The target is the KfrA N-terminal DNA-binding domain-containing protein from Roseateles.

Target sequence: MKPSKLRQLLAARTPAAPTPPPGPEQNARALIAAIDAGGIPLHPAKVNQIARELGLEVSRDDPVEATIARIRTRLAA

Starting minibinder sequence: SDPILDDVLADLSDRLGAMVVLQPGGRVRIVGGRPPSRAWVRLLRRLVRSQPLSPRIRRILERMVEQLRKRAA

Predicted structure:
Amino acid sequence: MKPSKLRQLLAARTPAAPTPPPGPEQNARALIAAIDAGGIPLHPAKVNQIARELGLEVSRDDPVEATIARIRTRLAA
Amino acid sequence: SDPILDDVLADLSDRLGAMVVLQPGGRVRIVGGRPPSRAWVRLLRRLVRSQPLSPRIRRILERMVEQLRKRAA
């Protein structure tokens, strides 16, 4: 059994108020800035999520570096 | 990939809108998102300490907890 017990316990501390998350462009710019500083993102699925929120069509089979390049291009437009 | 680390990363993304980036020298950076509550960070630290983790994954998670603590409101 591999339930997401950790996530369930952390979810018990979720604020009740609907606090909106940062926007997709803000998330994308912060990601790119961190990568430009030499960082390696630890969660490739989040990179894909950010790209999809920008309107990019991405596959989980794409190399994460290719998805990052597409995000850069979108933000420069 | 480690399922406990993945769960924590997913929770950070879903709850706080944050992403975790591994910097040169093994440092951890929390990118974007909202600051967590101090209570949430304390719970996370207790959970991480109780989990059976490899030394590498433990170091990553402990560094994440420290960075989240610095951001906590």

All structures and effects on binding described here are computed predictions, not laboratory measurements.

## Variant 1: Val21 to Tyr

With the binder's Val21 to Tyr swap in place, the target is predicted to be engaged worse than by the starting design. Val21, on the first strand, sits against target Ala34, Gly39 and Ile40. The tyrosine variant cannot be placed reliably; its size or its hydroxyl may suit this largely nonpolar pocket poorly.

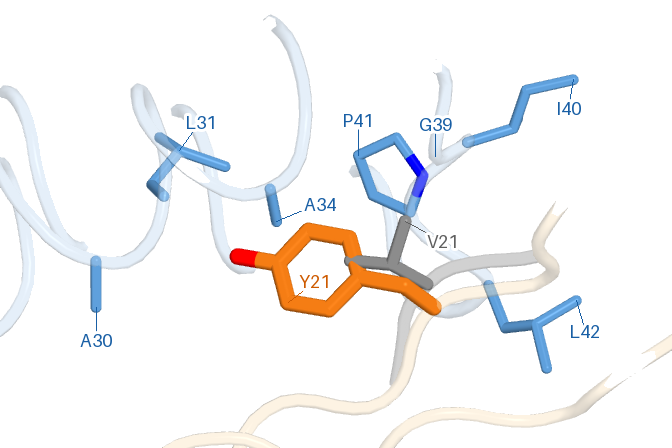
Val21 to Tyr near target Ala34, Gly39 and Ile40, with the old side chain gray, the new one orange and target residues blue. These views use one predicted model apiece and draw its polar contacts as dashes; the description keeps to bonds found in a majority of the models.

## Variant 2: Ala10 to Glu

Ala10 to Glu, on the binder's first helix, leaves predicted affinity about level with the starting design. Glutamate keeps alanine's contact with target Arg7 and adds a salt bridge, whose benefit may be offset by the cost of shedding water. The swap is not kept.

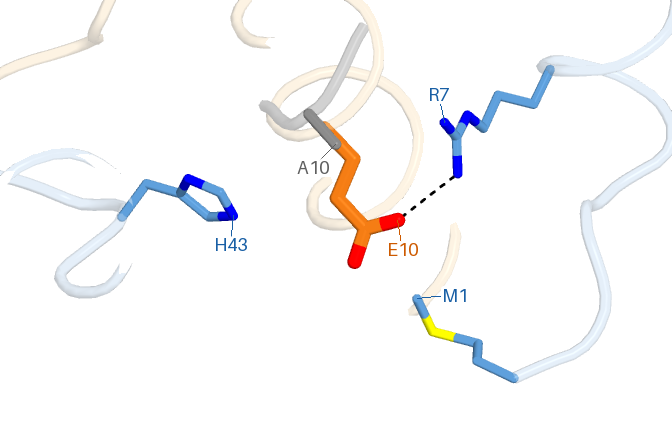
Ala10 to Glu with target Met1, Arg7 and His43.

## Variant 3: Leu22 to Phe, Leu47 to Phe

With Leu22 to Phe and Leu47 to Phe, the binder is predicted to hold the target less firmly. Leu22 pairs its backbone with target Ile40 and rests on Leu42, while Leu47, on the binder's second helix, meets target Leu6, Leu9 and Leu10. No dependable complex emerges; either ring could be too bulky.

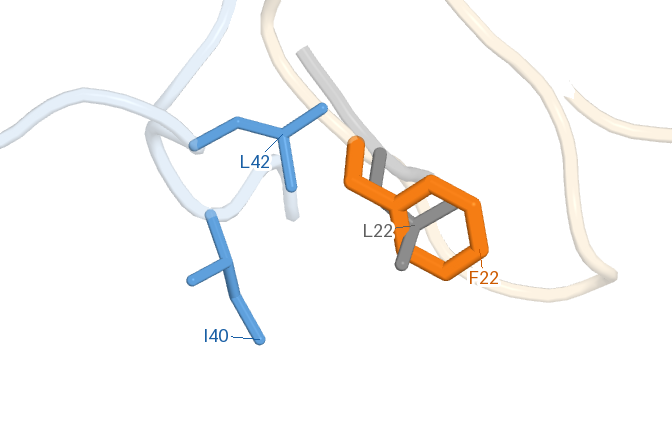
Leu22 to Phe beside target Ile40 and Leu42.

## Variant 4: Ala10 to Leu, Leu43 to Asp

The binder takes two swaps, Ala10 to Leu and Leu43 to Asp, and predicted binding declines. Originally Ala10 touches target Arg7, and Leu43 lies against target Leu10 and Arg13. The new arrangement is uncertain. A charge beside the target's leucine is a plausible cost, though neither swap is tested alone.

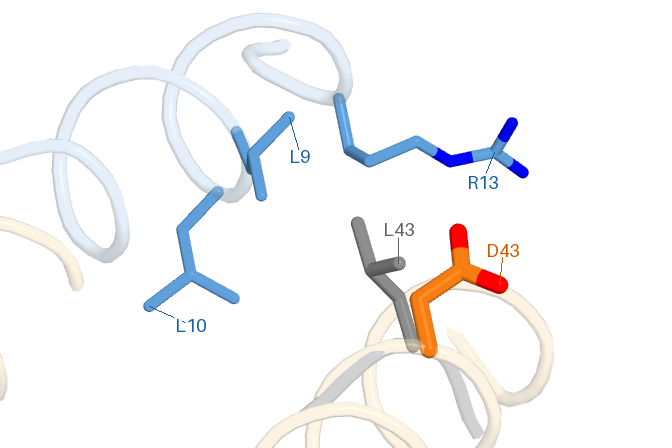
Leu43 to Asp, laid onto the earlier design's pose, with target Leu9, Leu10 and Arg13.

## Variant 5: Arg15 to Leu

In the Arg15 to Leu variant, predicted recognition is poorer than in the starting design, still the best design so far. Arg15 reaches from the first helix to target Ala11 and Thr14. Leucine may lack the reach or polarity for this spot, but the model is too uncertain to tell.

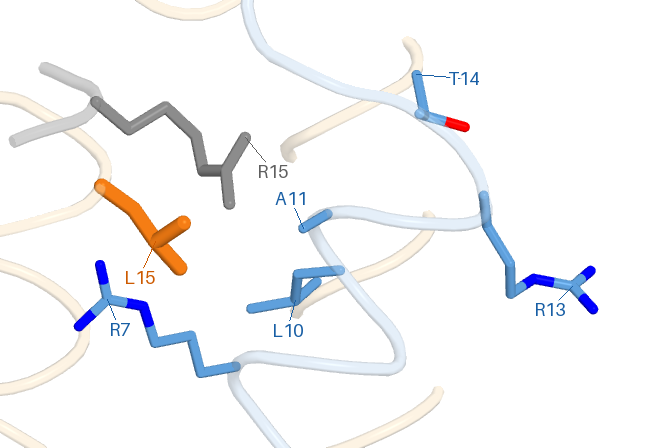
Arg15 to Leu near target Ala11 and Thr14.

## Variant 6: Val21 to Phe

With Val21 to Phe in place, predicted engagement is far better, and this becomes the best design so far. The ring keeps valine's contacts with target Ala34, Gly39 and Ile40 and extends to Leu31 and Pro41, apparently filling the pocket more completely. Tyrosine differs only by a hydroxyl, which suggests that its problem is burying a polar group where there is no room to spare.

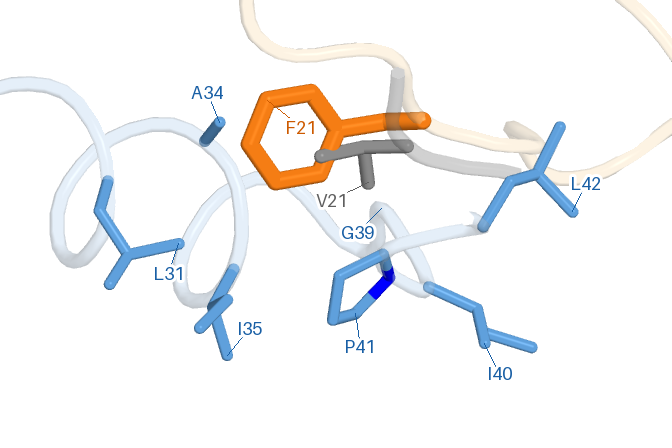
Val21 to Phe among target Leu31, Ala34, Ile40 and Pro41.

## Variant 7: Met19 to Asp, Phe21 to Leu

Met19 to Asp with Phe21 to Leu leaves predicted affinity far below the best design so far. Met19, on the same strand as Phe21, covers target Ala30, Leu31, Lys46 and Ile50. The variant finds no convincing fit. Both swaps probably give up nonpolar packing, and their shares cannot be separated.

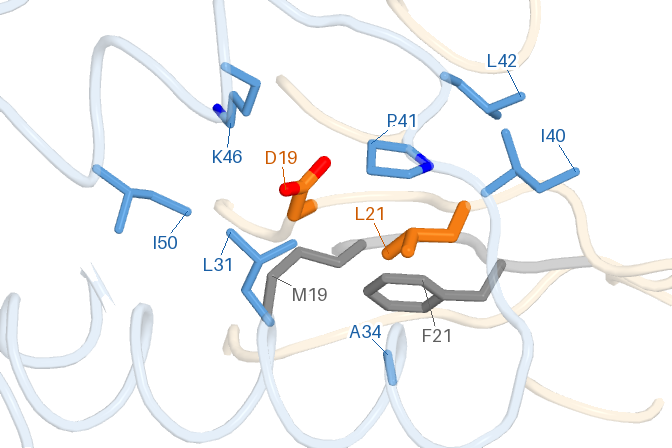
Met19 to Asp and Phe21 to Leu near target Leu31, Ala34, Lys46 and Ile50.

## Variant 8: Arg15 to Tyr

With Arg15 to Tyr, the binder is expected to hold the target less firmly. Arginine lies against target Ala11 and hydrogen-bonds to its backbone, whereas tyrosine only grazes target Pro15. The first helix also loses contacts with target Pro3 and Ser4, which may contribute.

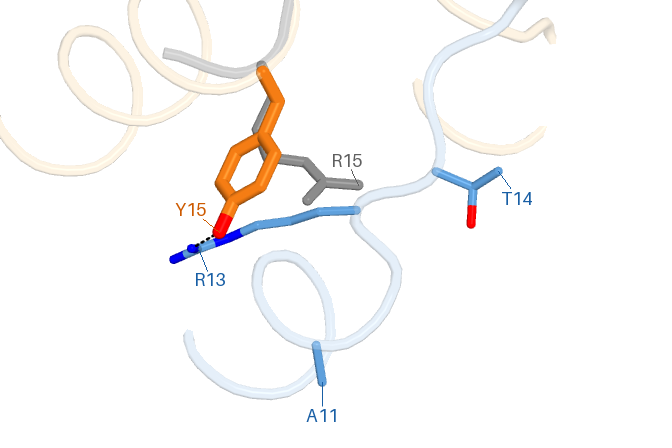
Arg15 to Tyr with target Ala11, Arg13 and Thr14.

## Variant 9: Arg15 to Phe

The binder's Arg15 is swapped to Phe, and predicted binding is essentially unchanged. This ring also gives up the bond to target Ala11, merely brushing Leu10 and Pro15. A new salt bridge from binder Asp11 to target Arg7 may compensate. Arg15 stays.

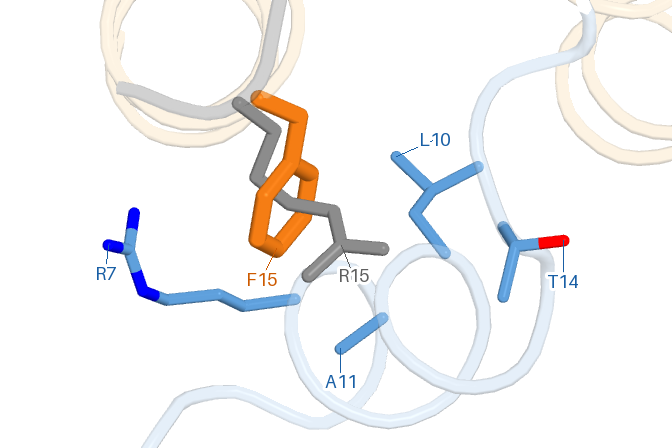
Arg15 to Phe with target Arg7, Leu10 and Ala11.

## Variant 10: Arg15 to Met, Leu22 to Asn

In the variant with Arg15 to Met and Leu22 to Asn, predicted recognition is far poorer, and the binder's placement is unresolved. Methionine cannot replace arginine's side-chain hydrogen bond to target Ala11, and asparagine is a polar partner for target Leu42. Either change could be responsible.

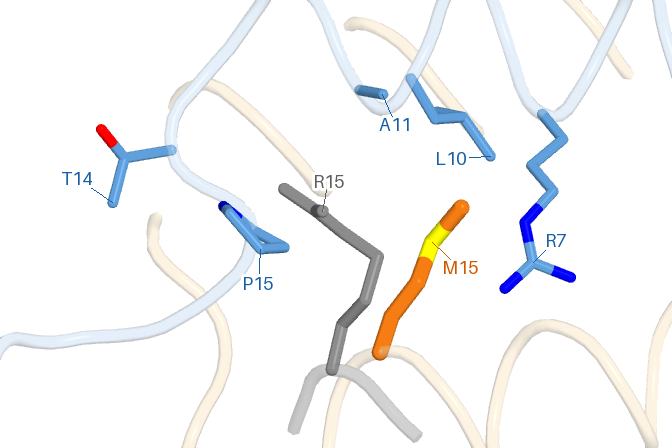
Arg15 to Met near target Ala11, Thr14 and Pro15.

## Variant 11: Val20 to Asp

With Val20 to Asp in place, predicted engagement is far worse. Val20 shares a backbone hydrogen bond with target Leu42. No trustworthy structure results, but valine favors strands and aspartate does not, so the swap may disturb this pairing or the binder's own fold.

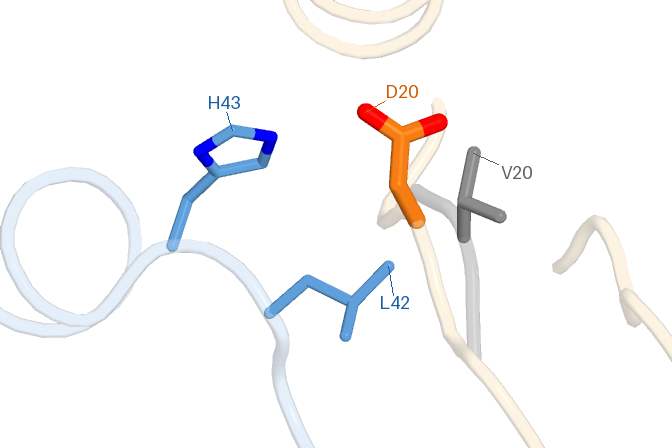
Val20 to Asp beside target Leu42 and His43.

## Variant 12: Leu9 to Gln, Leu47 to Ile

Leu9 to Gln with Leu47 to Ile sharply diminishes predicted affinity. Binder Leu9 rests on target Leu42 and His43, and binder Leu47 on target Met1, Leu6 and Leu10. The new contacts cannot be read with confidence; added polarity at position 9, altered branching at 47, or both may matter.

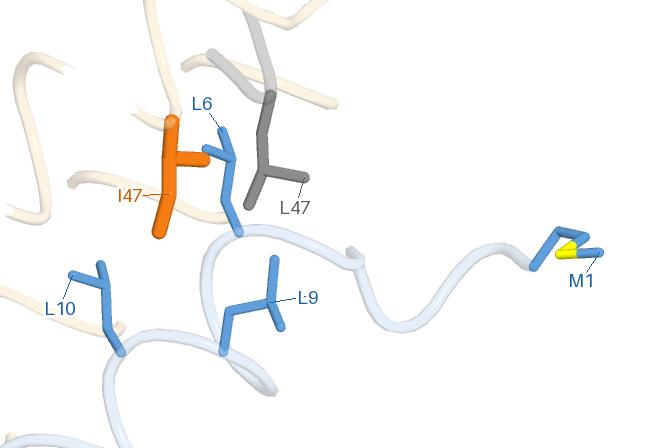
Leu47 to Ile with target Met1, Leu6 and Leu10.

## Variant 13: Pro3 to Arg, Asp7 to Glu

With Pro3 to Arg and Asp7 to Glu, the binder is predicted to hold the target about as firmly, and neither swap is kept. Both first-helix positions still touch target Pro3. Glu7 adds a salt bridge to target Arg7, while binder Trp40 loses contacts. As with Glu10, pairing with this arginine brings no evident net gain.

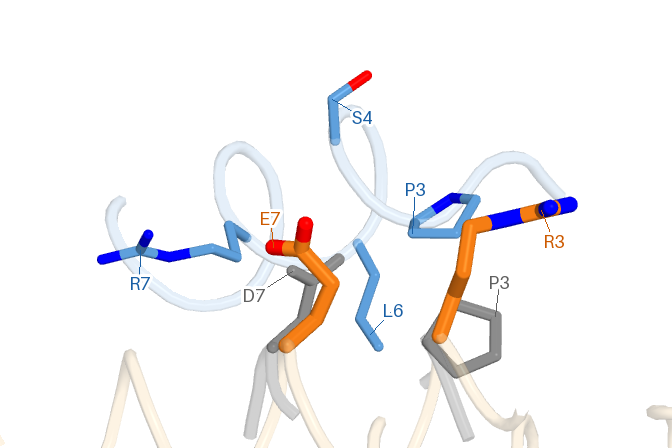
Pro3 to Arg and Asp7 to Glu near target Pro3, Ser4 and Arg7.

## Variant 14: Leu47 to Val

The binder's Leu47 is swapped to Val, and predicted binding improves, giving a new best design so far. Leucine touches target Met1, Leu6 and Leu10, and valine only Leu6, so local contacts do not explain the gain. The smaller residue may let the helices settle differently: the first helix gains packing against target Leu6, Arg7 and Leu10, although some hydrogen bonds to the target's backbone disappear.

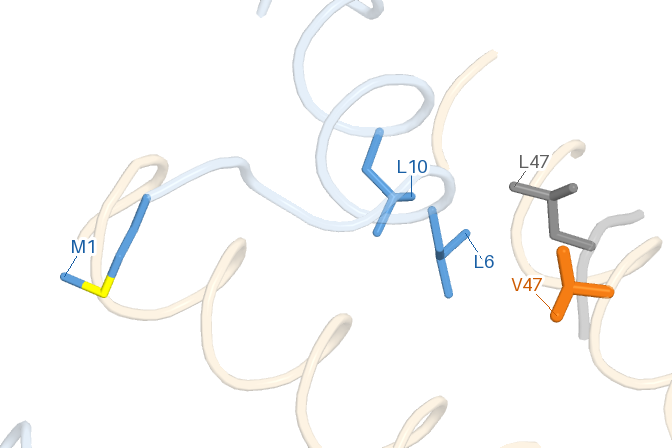
Leu47 to Val with target Met1, Leu6 and Leu10.

## Variant 15: Ile4 to Phe

In the Ile4 to Phe variant, predicted recognition is poorer than in the best design so far. Ile4, early in the first helix, leans on target Leu6. Phenylalanine makes no consistent target contact, suggesting that shape matters here as well as hydrophobicity.

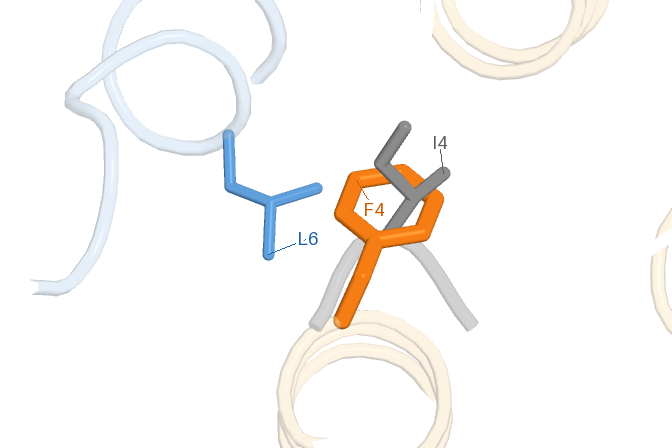
Ile4 to Phe with target Leu6.

## Variant 16: Ala39 to Asp, Leu43 to Tyr

With Ala39 to Asp and Leu43 to Tyr in the second helix, predicted engagement is far worse. Aspartate loses alanine's contact with target Arg13. Tyrosine keeps target Leu9 and Arg13 and hydrogen-bonds to the Leu9 backbone, but leaves Leu10. Lost packing at either position may outweigh the new bond.

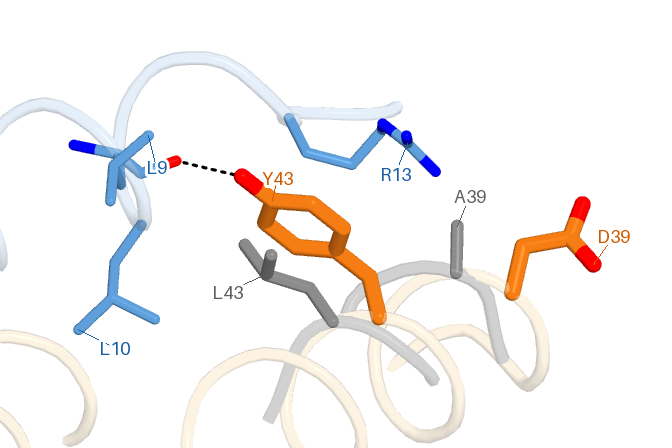
Ala39 to Asp and Leu43 to Tyr, with the old binder laid onto the new pose, near target Leu9, Leu10 and Arg13.

## Variant 17: Asp7 to Ile, Gln23 to Met

Asp7 to Ile with Gln23 to Met improves predicted affinity over the best design so far, and both are kept. Ile7 gives up a hydrogen bond to target Ser4 and lies against Pro3 as well as Leu6 and Arg7. On the binder's strand, Met23 trades a hydrogen bond to the backbone of target Gly39 for packing against Ala37 and Gly39. Either exchange of polar for nonpolar contact could supply the gain.

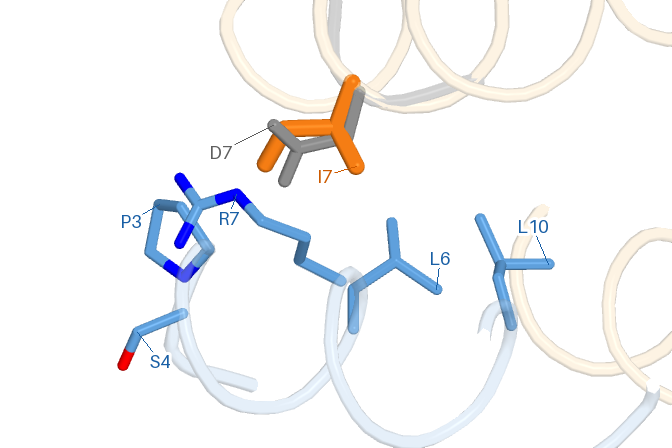
Asp7 to Ile near target Pro3, Ser4, Leu6 and Arg7.

## What the predictions favor

The best design overall carries Asp7 to Ile, Val21 to Phe, Gln23 to Met and Leu47 to Val, and is predicted to bind far better than the start.

Its sequence: SDPILDIVLADLSDRLGAMVFLMPGGRVRIVGGRPPSRAWVRLLRRVVRSQPLSPRIRRILERMVEQLRKRAA

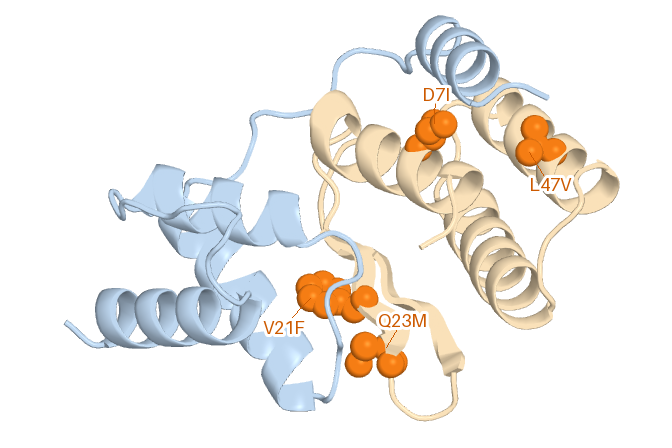
The final complex, with the target pale blue, the binder pale orange and side chains that differ from the start as orange spheres.

The predictions favor a binder strand whose Val20 and Leu22 pair with the backbone of target Leu42 and Ile40. Phe21 gives the clearest gain, in the pocket lined by target Leu31, Ala34 and Pro41, with binder Met19 and Met23 packing on either side. The helices cover target Leu6, Leu9 and Leu10 best with aliphatic residues at binder positions 4, 7 and 43, alongside Trp40. A small valine is preferred at 47, where it ends up against target Met1. Position 15 does about equally well with arginine or phenylalanine.

The models disfavor Tyr21, Asp20, Phe4, and leucine or tyrosine at 15. Polar replacements at binder positions 9, 19, 22, 39 and 43 also look risky, though that evidence comes only from paired swaps. Extra salt bridges to target Arg7 bring no predicted gain, and well-fitted nonpolar side chains appear to count for more.